Target, a GntR family transcriptional regulator from the Terrabacteria group: MIQISYKDSRPIHEQVEDGIRRLVVSGALVPGEQLPSVRELASTLAINPNTIARAYRELEMQGYVCKVAGKGSFVSEGVPDDHQRITDLRSAFDEIATELLYLGIDLAALKKQLDKLACAMGGEGQND

Starting nanobody: QVQLQESGGGLVQAGGSLRLSCAASGTSFAISTFGWYRQAPGKERELVAGILSGGRTNYADSVKGRFTISRDNAKNTVYLQMNSLKPEDTAVYYCAVFRPSYASGSDDNEYWGQGTQVTVSS

Computed backbone of the complex, before any changes:
């Protein structure tokens, strides 16, 4: 089940992507299962079909979704698992952090920001 | 803005090879996901291959083992090496990029090149 929040600061297409990705990674959507058509999901969520189409294309490029001409969109047979998702996120984090450091962001400030994020999620043993 | 320019298309005999290039301009190349799509006349555009910022690749079943996607962050260029070409591979090939949502702000994060024609003769 995919839920959209207009109070959420994330773009709508990101919420759709994250929703589908979570269902695939958790096993609630199984490999080979047919996804709703772009029009069906857009109608269900009351959002622009182009937003759904964009989300499906990005998920397809990332290997979560495959499109079969004339038949629709399906969960990929070789879907990335939780470990692969973490690996992908670590790679993106490394690239962003490296760019921030090149732009002159103080290392101590980055460490402090991570501590703040951990505390906000109820992390143990840290203050800021 | 992000601009994508494909090159390397052309006419080739079945069994032959081509290498497509996609030169990107923009400040976010290293953190972006790139891919190649293709569209044959009268058909829907379809994924060929994708490559994530960390180098993980994904291929359509029809091209696995024959095509290889790669990226060179120093040159801001994505490549598609196409081997063992078949007439069914005849299409316009498009380079596409998705900027990560955490970098884009909120709006369209999807950009496309103008396409390069690949024709495989039997």
């Amino acid at each position: 089940m995919i839920q959209i929040s207009y109070k959420d600061s994330r773009p709508i297409h990101e919420q759709v992507e994250d929703g589908i990705r979570r269902l695939v990674v958790s096993g609630a959507l199984v490999p080979g299962e047919q996804l709703p058509s772009v029009r069906e999901l857009a109608s269900t969520l009351a959002i622009n079909p182009n937003t759904i189409a964009r989300a499906y294309r990005e998920l397809e490029m990332q290997g979560y979704v495959c499109k079969v001409a004339g038949k629709g969109s399906f969960v990929s047979e070789g879907v990335p698992d939780d470990h692969q998702r973490i690996t992908d996120l670590r790679s993106a984090f490394d690239e962003i952090a490296t760019e921030l450091l090149y732009l002159g962001i103080d290392l101590a400030a980055l460490k402090k920001q991570l501590d703040k994020l951990a505390c906000a999620m109820g992390g143990e043993g840290q203050n800021d | 803005q992000v601009q994508l320019q494909e090159s390397g298309g052309g006419l080739v005999q079945a069994g032959g090879s081509l290498r497509l290039s996609c030169a990107a301009s923009g400040t976010s190349f290293a953190i972006s996901t790139f891919g190649w799509y293709r569209q044959a006349p009268g058909k829907e555009r379809e994924l060929v291959a994708g490559i994530l910022s960390g180098g993980r690749t994904n291929y359509a079943d029809s091209v696995k083992g024959r095509f290889t996607i790669s990226r060179d962050n120093a040159k801001n260029t994505v490549y598609l090496q196409m081997n063992s070409l078949k007439p069914e591979d005849t299409a316009v090939y498009y380079c596409a990029v998705f900027r990560p949502s955490y970098a884009s702000g909120s709006d369209d994060n999807e950009y496309w090149g103008q396409g390069t024609q690949v024709t495989v003769s039997s």

The site spans target helices bearing H13 and E14, R54 through Q62, and Q84 through I96, plus nearby loops and strands. Residues are numbered sequentially along each chain, not by an antibody scheme. All structures here are modelled, so every effect on binding is a prediction.

## Design 1

Problem: How does the starting nanobody respond to I31K+D108Y, in CDR1 and CDR3?

Solution: Predicted affinity falls sharply, and no reliable pose emerges. I31 lay against target E95 and I96, while D108 formed a salt bridge with target R54. Charging a hydrophobic contact or removing that acid could each be responsible.

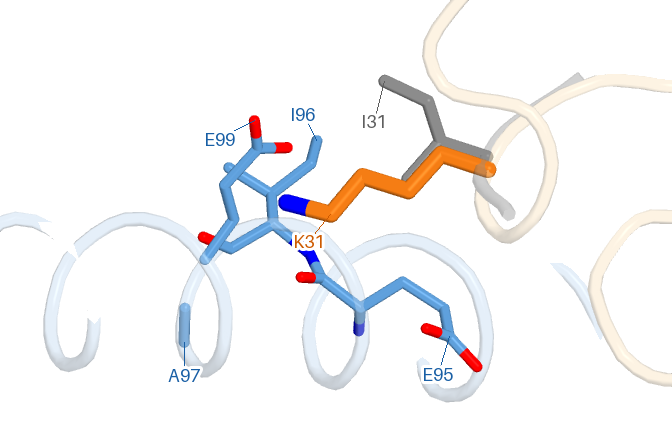
I31K overlaid on the earlier pose near target E95 and I96, with the old side chain gray, the new orange and target residues blue. Here and below, any dashes link polar atoms that lie close in one sampled model; some don't hold up in repeat predictions, and the text doesn't count them.

## Design 2

Problem: What does T33S+G54A+F98R, spanning all three CDRs, do?

Solution: The model finds binding far less likely and cannot place the nanobody confidently. T33 and F98 both contacted target M61, whereas G54 only grazed target S91. Arginine at 98 would put positive charge near target R57, a plausible but unisolated cause.

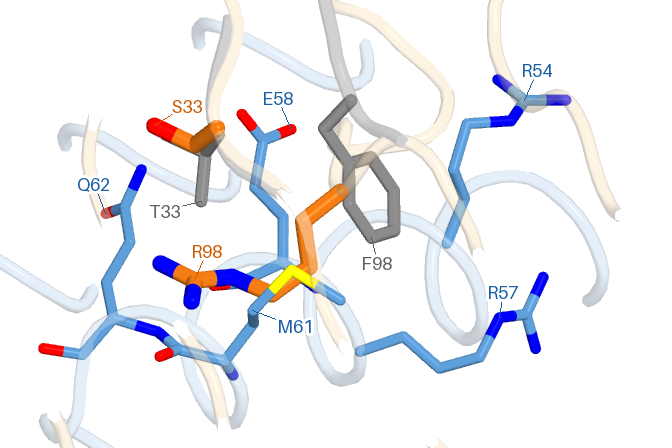
F98R and T33S overlaid on the earlier pose near target R57, E58 and M61.

## Design 3

Problem: What follows from A30R+I31L in CDR1?

Solution: The modelled interface improves. R30 forms a salt bridge with target E95, which alanine scarcely reached, and L31 preserves the contacts with target E95 and I96. Framework Y37 also gains a hydrogen bond to target E60. This becomes the parent sequence.

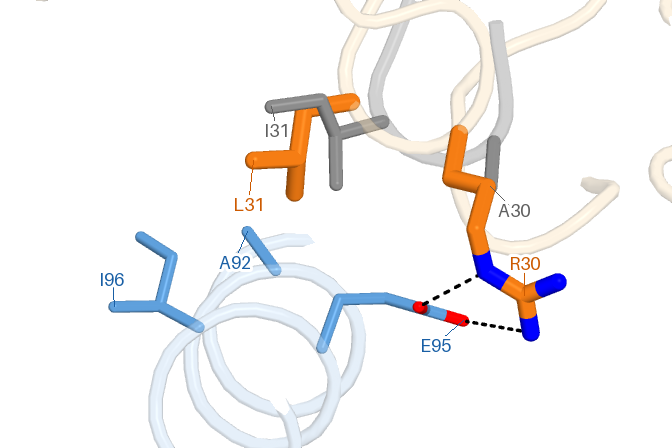
I31L and A30R beside target A92, E95 and I96.

## Design 4

Problem: How does S53Q+G54S+A96I, in CDR2 and CDR3, compare with the parent sequence?

Solution: Predicted affinity rises. All three original side chains made only marginal contact. Now Q53 hydrogen-bonds to target S91 and rests against A92, S54 hydrogen-bonds to target D88, and binder I96 meets target M61. Filling these gaps probably helps, and all three mutations join the parent sequence.

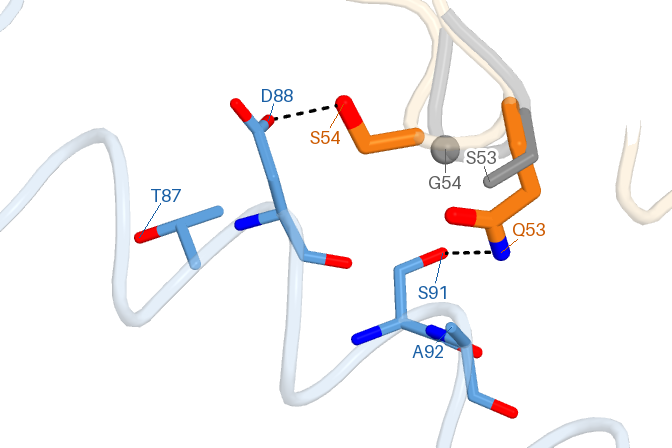
S53Q and G54S beside target D88, S91 and A92.

## Design 5

Problem: What happens with two aromatics in CDR2, Q53W+R56Y?

Solution: The design is predicted to bind much more weakly. W53 lies against target D88, L89 and A92 but loses the hydrogen bond to S91. Y56 retains contact with target P80 but gives up arginine's salt bridge to D88 and hydrogen bond to the Q62 backbone. The rings apparently cannot compensate. The parent sequence stays.

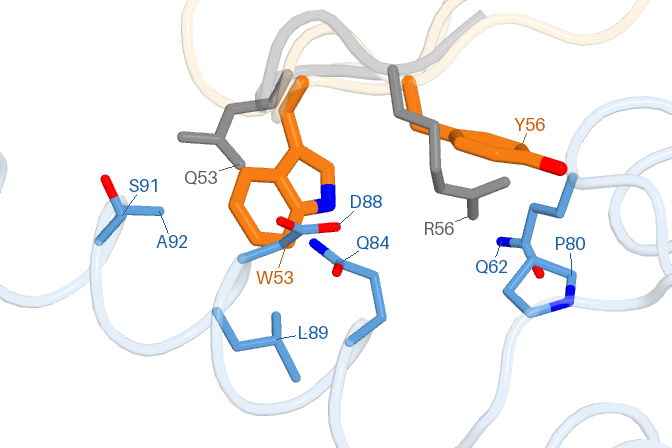
R56Y and Q53W among target Q62, P80, D88 and S91.

## Design 6

Problem: What is the effect of trimming side chains with R30A+Q53G?

Solution: Predicted affinity is about unchanged. A30 still touches target E95 without the salt bridge, and G53 loses the hydrogen bond to target S91. Both bonds seem dispensable, so the earlier gains may owe more to the accompanying mutations. The parent sequence keeps R30 and Q53.

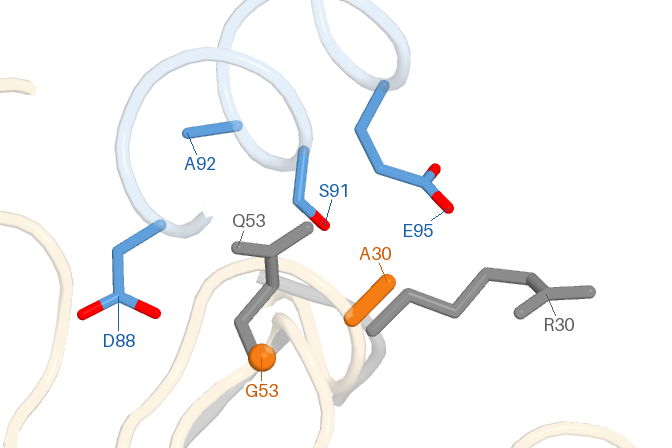
Q53G and R30A near target S91, A92 and E95.

## Design 7

Problem: How does L52S+Q53G+F98Y, in CDR2 and CDR3, fare?

Solution: The modelled interface deteriorates badly. S52 loses leucine's contact with target Q62 and hardly reaches D88. Y98 retains target E58 and M61 but loses R57. Since Q53G was tolerated in design 6, the other two mutations are likelier causes.

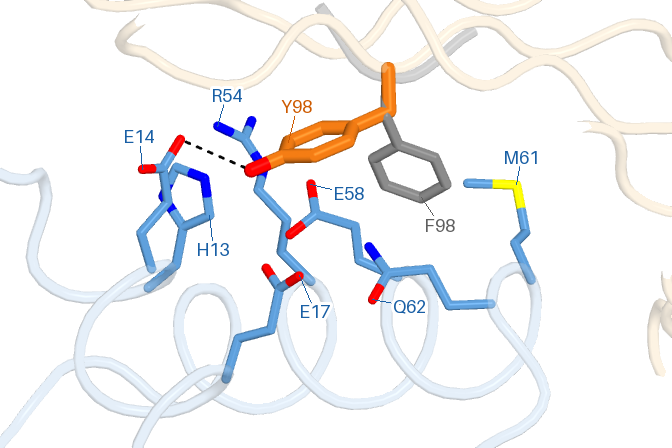
F98Y near target E58 and M61.

## Design 8

Problem: What if F98Y is paired with CDR2's G50D, giving G50D+F98Y?

Solution: Binding becomes far less likely by the model, with no dependable pose. G50 sat just beside target M61, where an aspartate may be both crowded and deprived of water. F98Y, which adds a hydroxyl to the ring contacting that methionine, could also contribute.

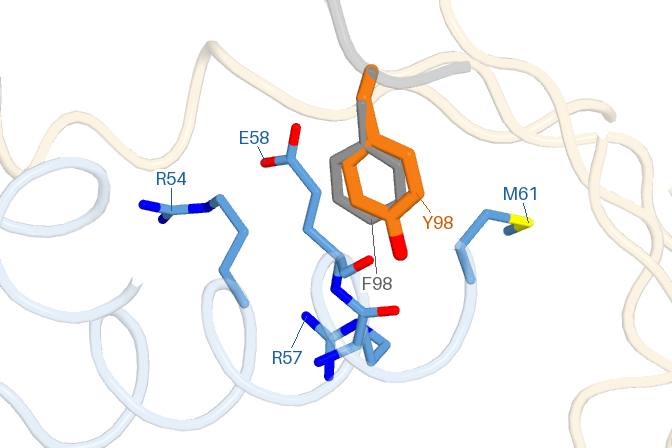
F98Y overlaid on the earlier pose near target R57, E58 and M61.

## Design 9

Problem: What does R56K+F98D+E110D, in CDR2 and CDR3, change?

Solution: Predicted affinity drops steeply. K56, though still positive, loses the bonds to target Q62 and D88. D98 pairs with target R54 but abandons M61 and approaches the like charges of E17 and E58. D110 keeps the salt bridge to target R57, making it the least obvious culprit.

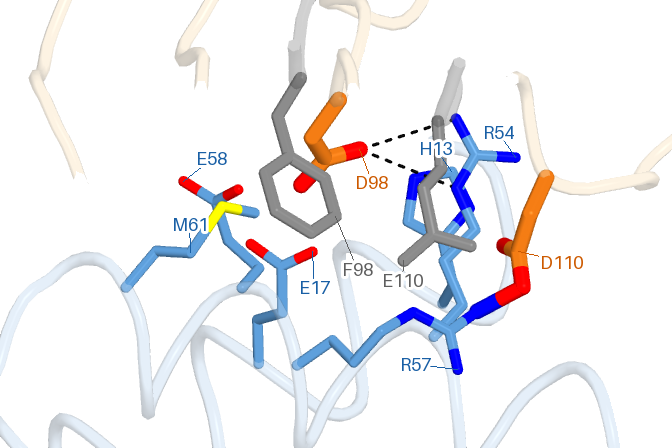
F98D and E110D among target E17, R54, R57 and E58.

## Design 10

Problem: How does L31G+G50R+Y102F, one mutation per CDR, turn out?

Solution: Much weaker binding is predicted, and the pose is uncertain. Glycine removes the side chain that covered target A92, E95 and I96, while arginine adds bulk and charge beside target M61. Y102F retains the ring that contacted target I96 and seems milder, though it is not tested alone.

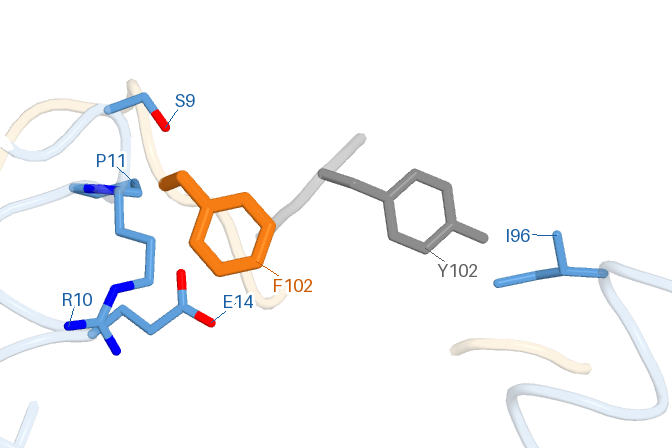
Y102F overlaid on the earlier pose near target P11, E14 and I96.

## Design 11

Problem: What results from G50A+L52W+Y102Q, in CDR2 and CDR3?

Solution: Predicted affinity falls. A50 and W52 both reach target M61, and W52 hydrogen-bonds to target D88, but Q102 loses tyrosine's contact with target I96. That loss, or crowding in CDR2, may outweigh the additions.

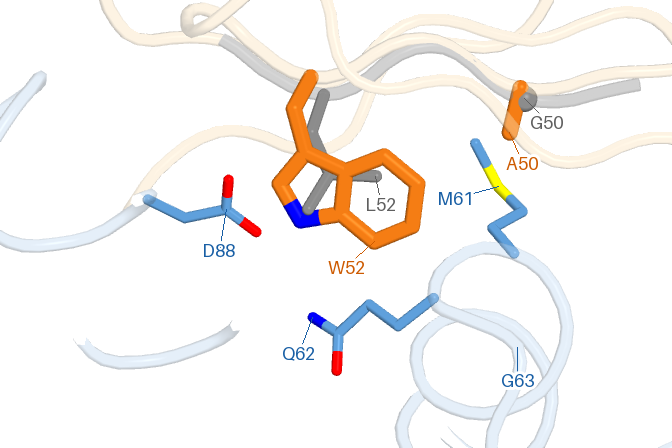
L52W and G50A beside target M61, Q62 and D88.

## Design 12

Problem: How does enlarging a residue in each CDR with T33F+N58K+S101Y affect binding?

Solution: The modelled interface is far poorer. F33 contacts target E58 and Q62 instead of M61. K58 loses asparagine's hydrogen bond to the target E60 backbone, and Y101 reaches target R10 but loses serine's bond to E14. Binder Y37 also loses its hold on target E60 and M61, suggesting that bulk disturbs the fit.

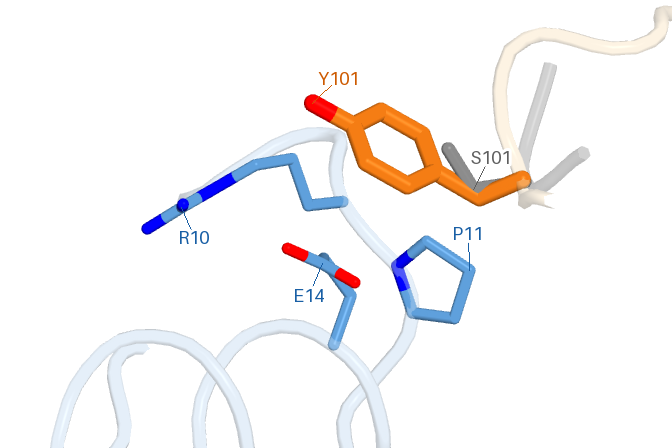
S101Y beside target R10, P11 and E14.

## Design 13

Problem: What does the model make of S54P+D107E, in CDR2 and CDR3?

Solution: It predicts far weaker binding. E107 preserves aspartate's hydrogen bonds to target I12 and H13 and adds a salt bridge to target R54. Binder P54 loses serine's bond to target D88, and L52 also leaves D88. Proline may distort CDR2, making it the likelier cause.

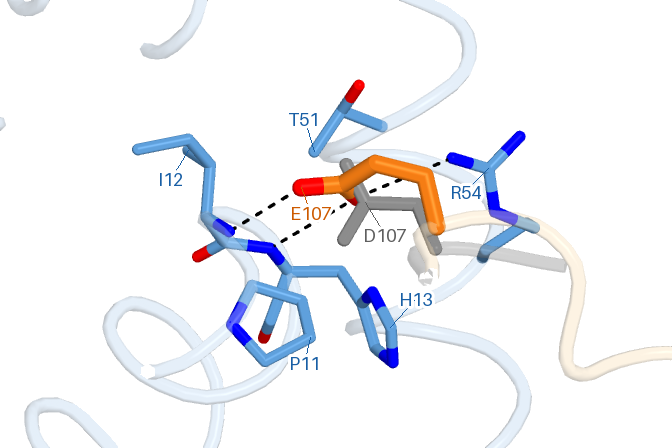
D107E beside target I12, H13 and R54.

## Design 14

Problem: Where does L31D+R56S+Y102S, across the three CDRs, lead?

Solution: Predicted affinity falls a long way. Neither D31 nor S102 holds target I96, and aspartate probably suits the neighbouring target E95 poorly. S56 bonds to the target D81 backbone instead of Q62 and D88. Binder S54 also loses its bond to D88, so much of the grip on that helix disappears.

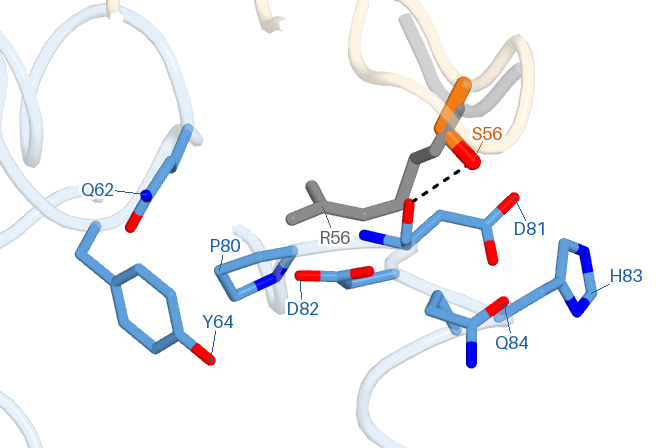
R56S near target Q62, P80, D81 and Q84.

## Design 15

Problem: What comes of R56N+N58K in CDR2?

Solution: By the model, this design is much less likely to bind. N56 hydrogen-bonds to target D88 but lacks the salt bridge and the bond to Q62. K58 still touches target G63 but loses the E60 backbone bond. Binder Y37 and I96 both leave target M61, suggesting that these polar anchors support the neighbouring packing.

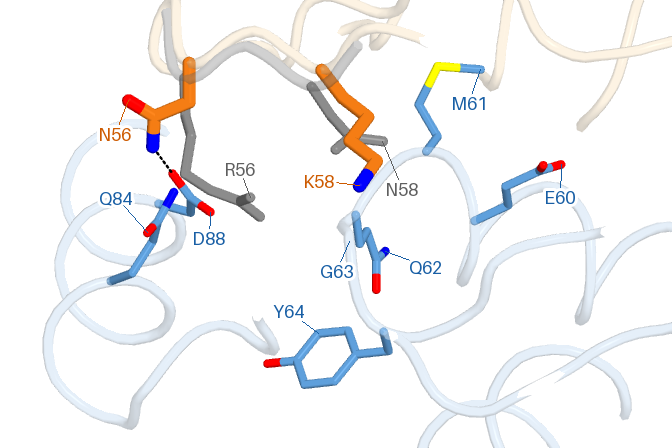
R56N and N58K near target E60, Q62, G63 and D88.

## Design 16

Problem: How does S54R+S101V, in CDR2 and CDR3, compare?

Solution: The modelled interface deteriorates markedly. Binder R54 rests against target T87 instead of pairing with D88, and V101 touches target E14 without a hydrogen bond. Both acids seem better served by a well-placed serine hydroxyl.

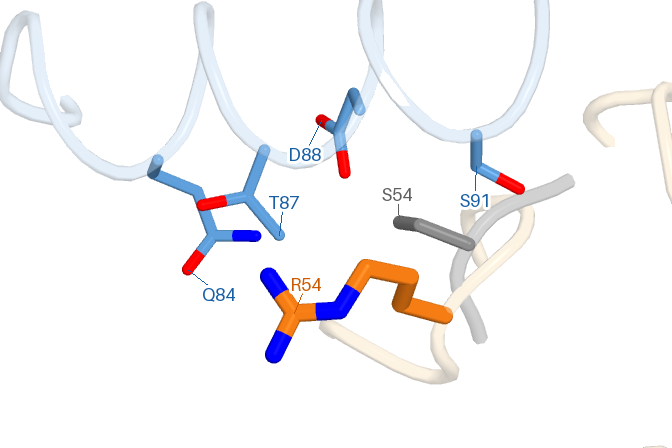
S54R near target T87, D88 and S91.

## What the target favors

Design 4, carrying A30R+I31L+S53Q+G54S+A96I, is the best overall and is predicted to bind far more tightly than the start, with a confidently modelled interface.

Final sequence: QVQLQESGGGLVQAGGSLRLSCAASGTSFRLSTFGWYRQAPGKERELVAGILQSGRTNYADSVKGRFTISRDNAKNTVYLQMNSLKPEDTAVYYCIVFRPSYASGSDDNEYWGQGTQVTVSS

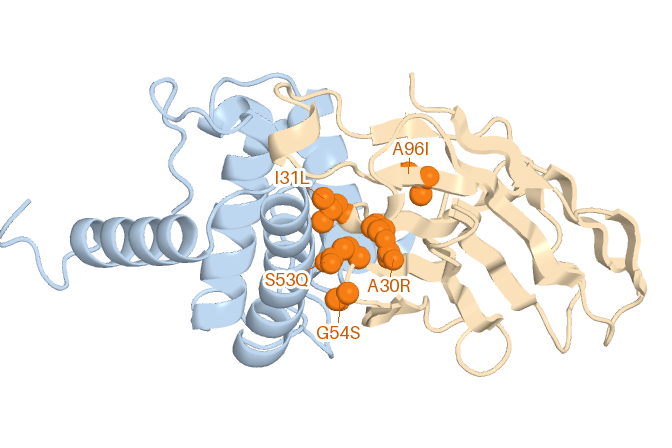
The final complex, with the target pale blue, the binder pale orange and mutated side chains as orange spheres.

The predictions favor close, largely nonpolar packing around target M61, supplied by binder T33, Y37, L47, I96 and F98, with glycine at neighbouring position 50. Target I96 forms another hydrophobic patch, suited to binder L31 and Y102.

Around these patches, they favor precisely placed polar groups. Binder S54 and R56 engage target D88 alongside L52, while R56 and N58 bond to the target backbone at Q62 and E60. Binder S101 serves target E14, D107 and N109 serve target H13, and the acids E44 and E110 pair with target K67 and R57. Binder positions 30 and 53 tolerate small side chains.

Because mutations always come in groups, individual blame remains an inference. Still, the predictions argue against charge at binder positions 31, 50 and 98, against replacing F98 or R56 even conservatively, and against exchanging the hydrogen-bonding side chains at 54, 58 and 101 for bulkier or nonpolar ones.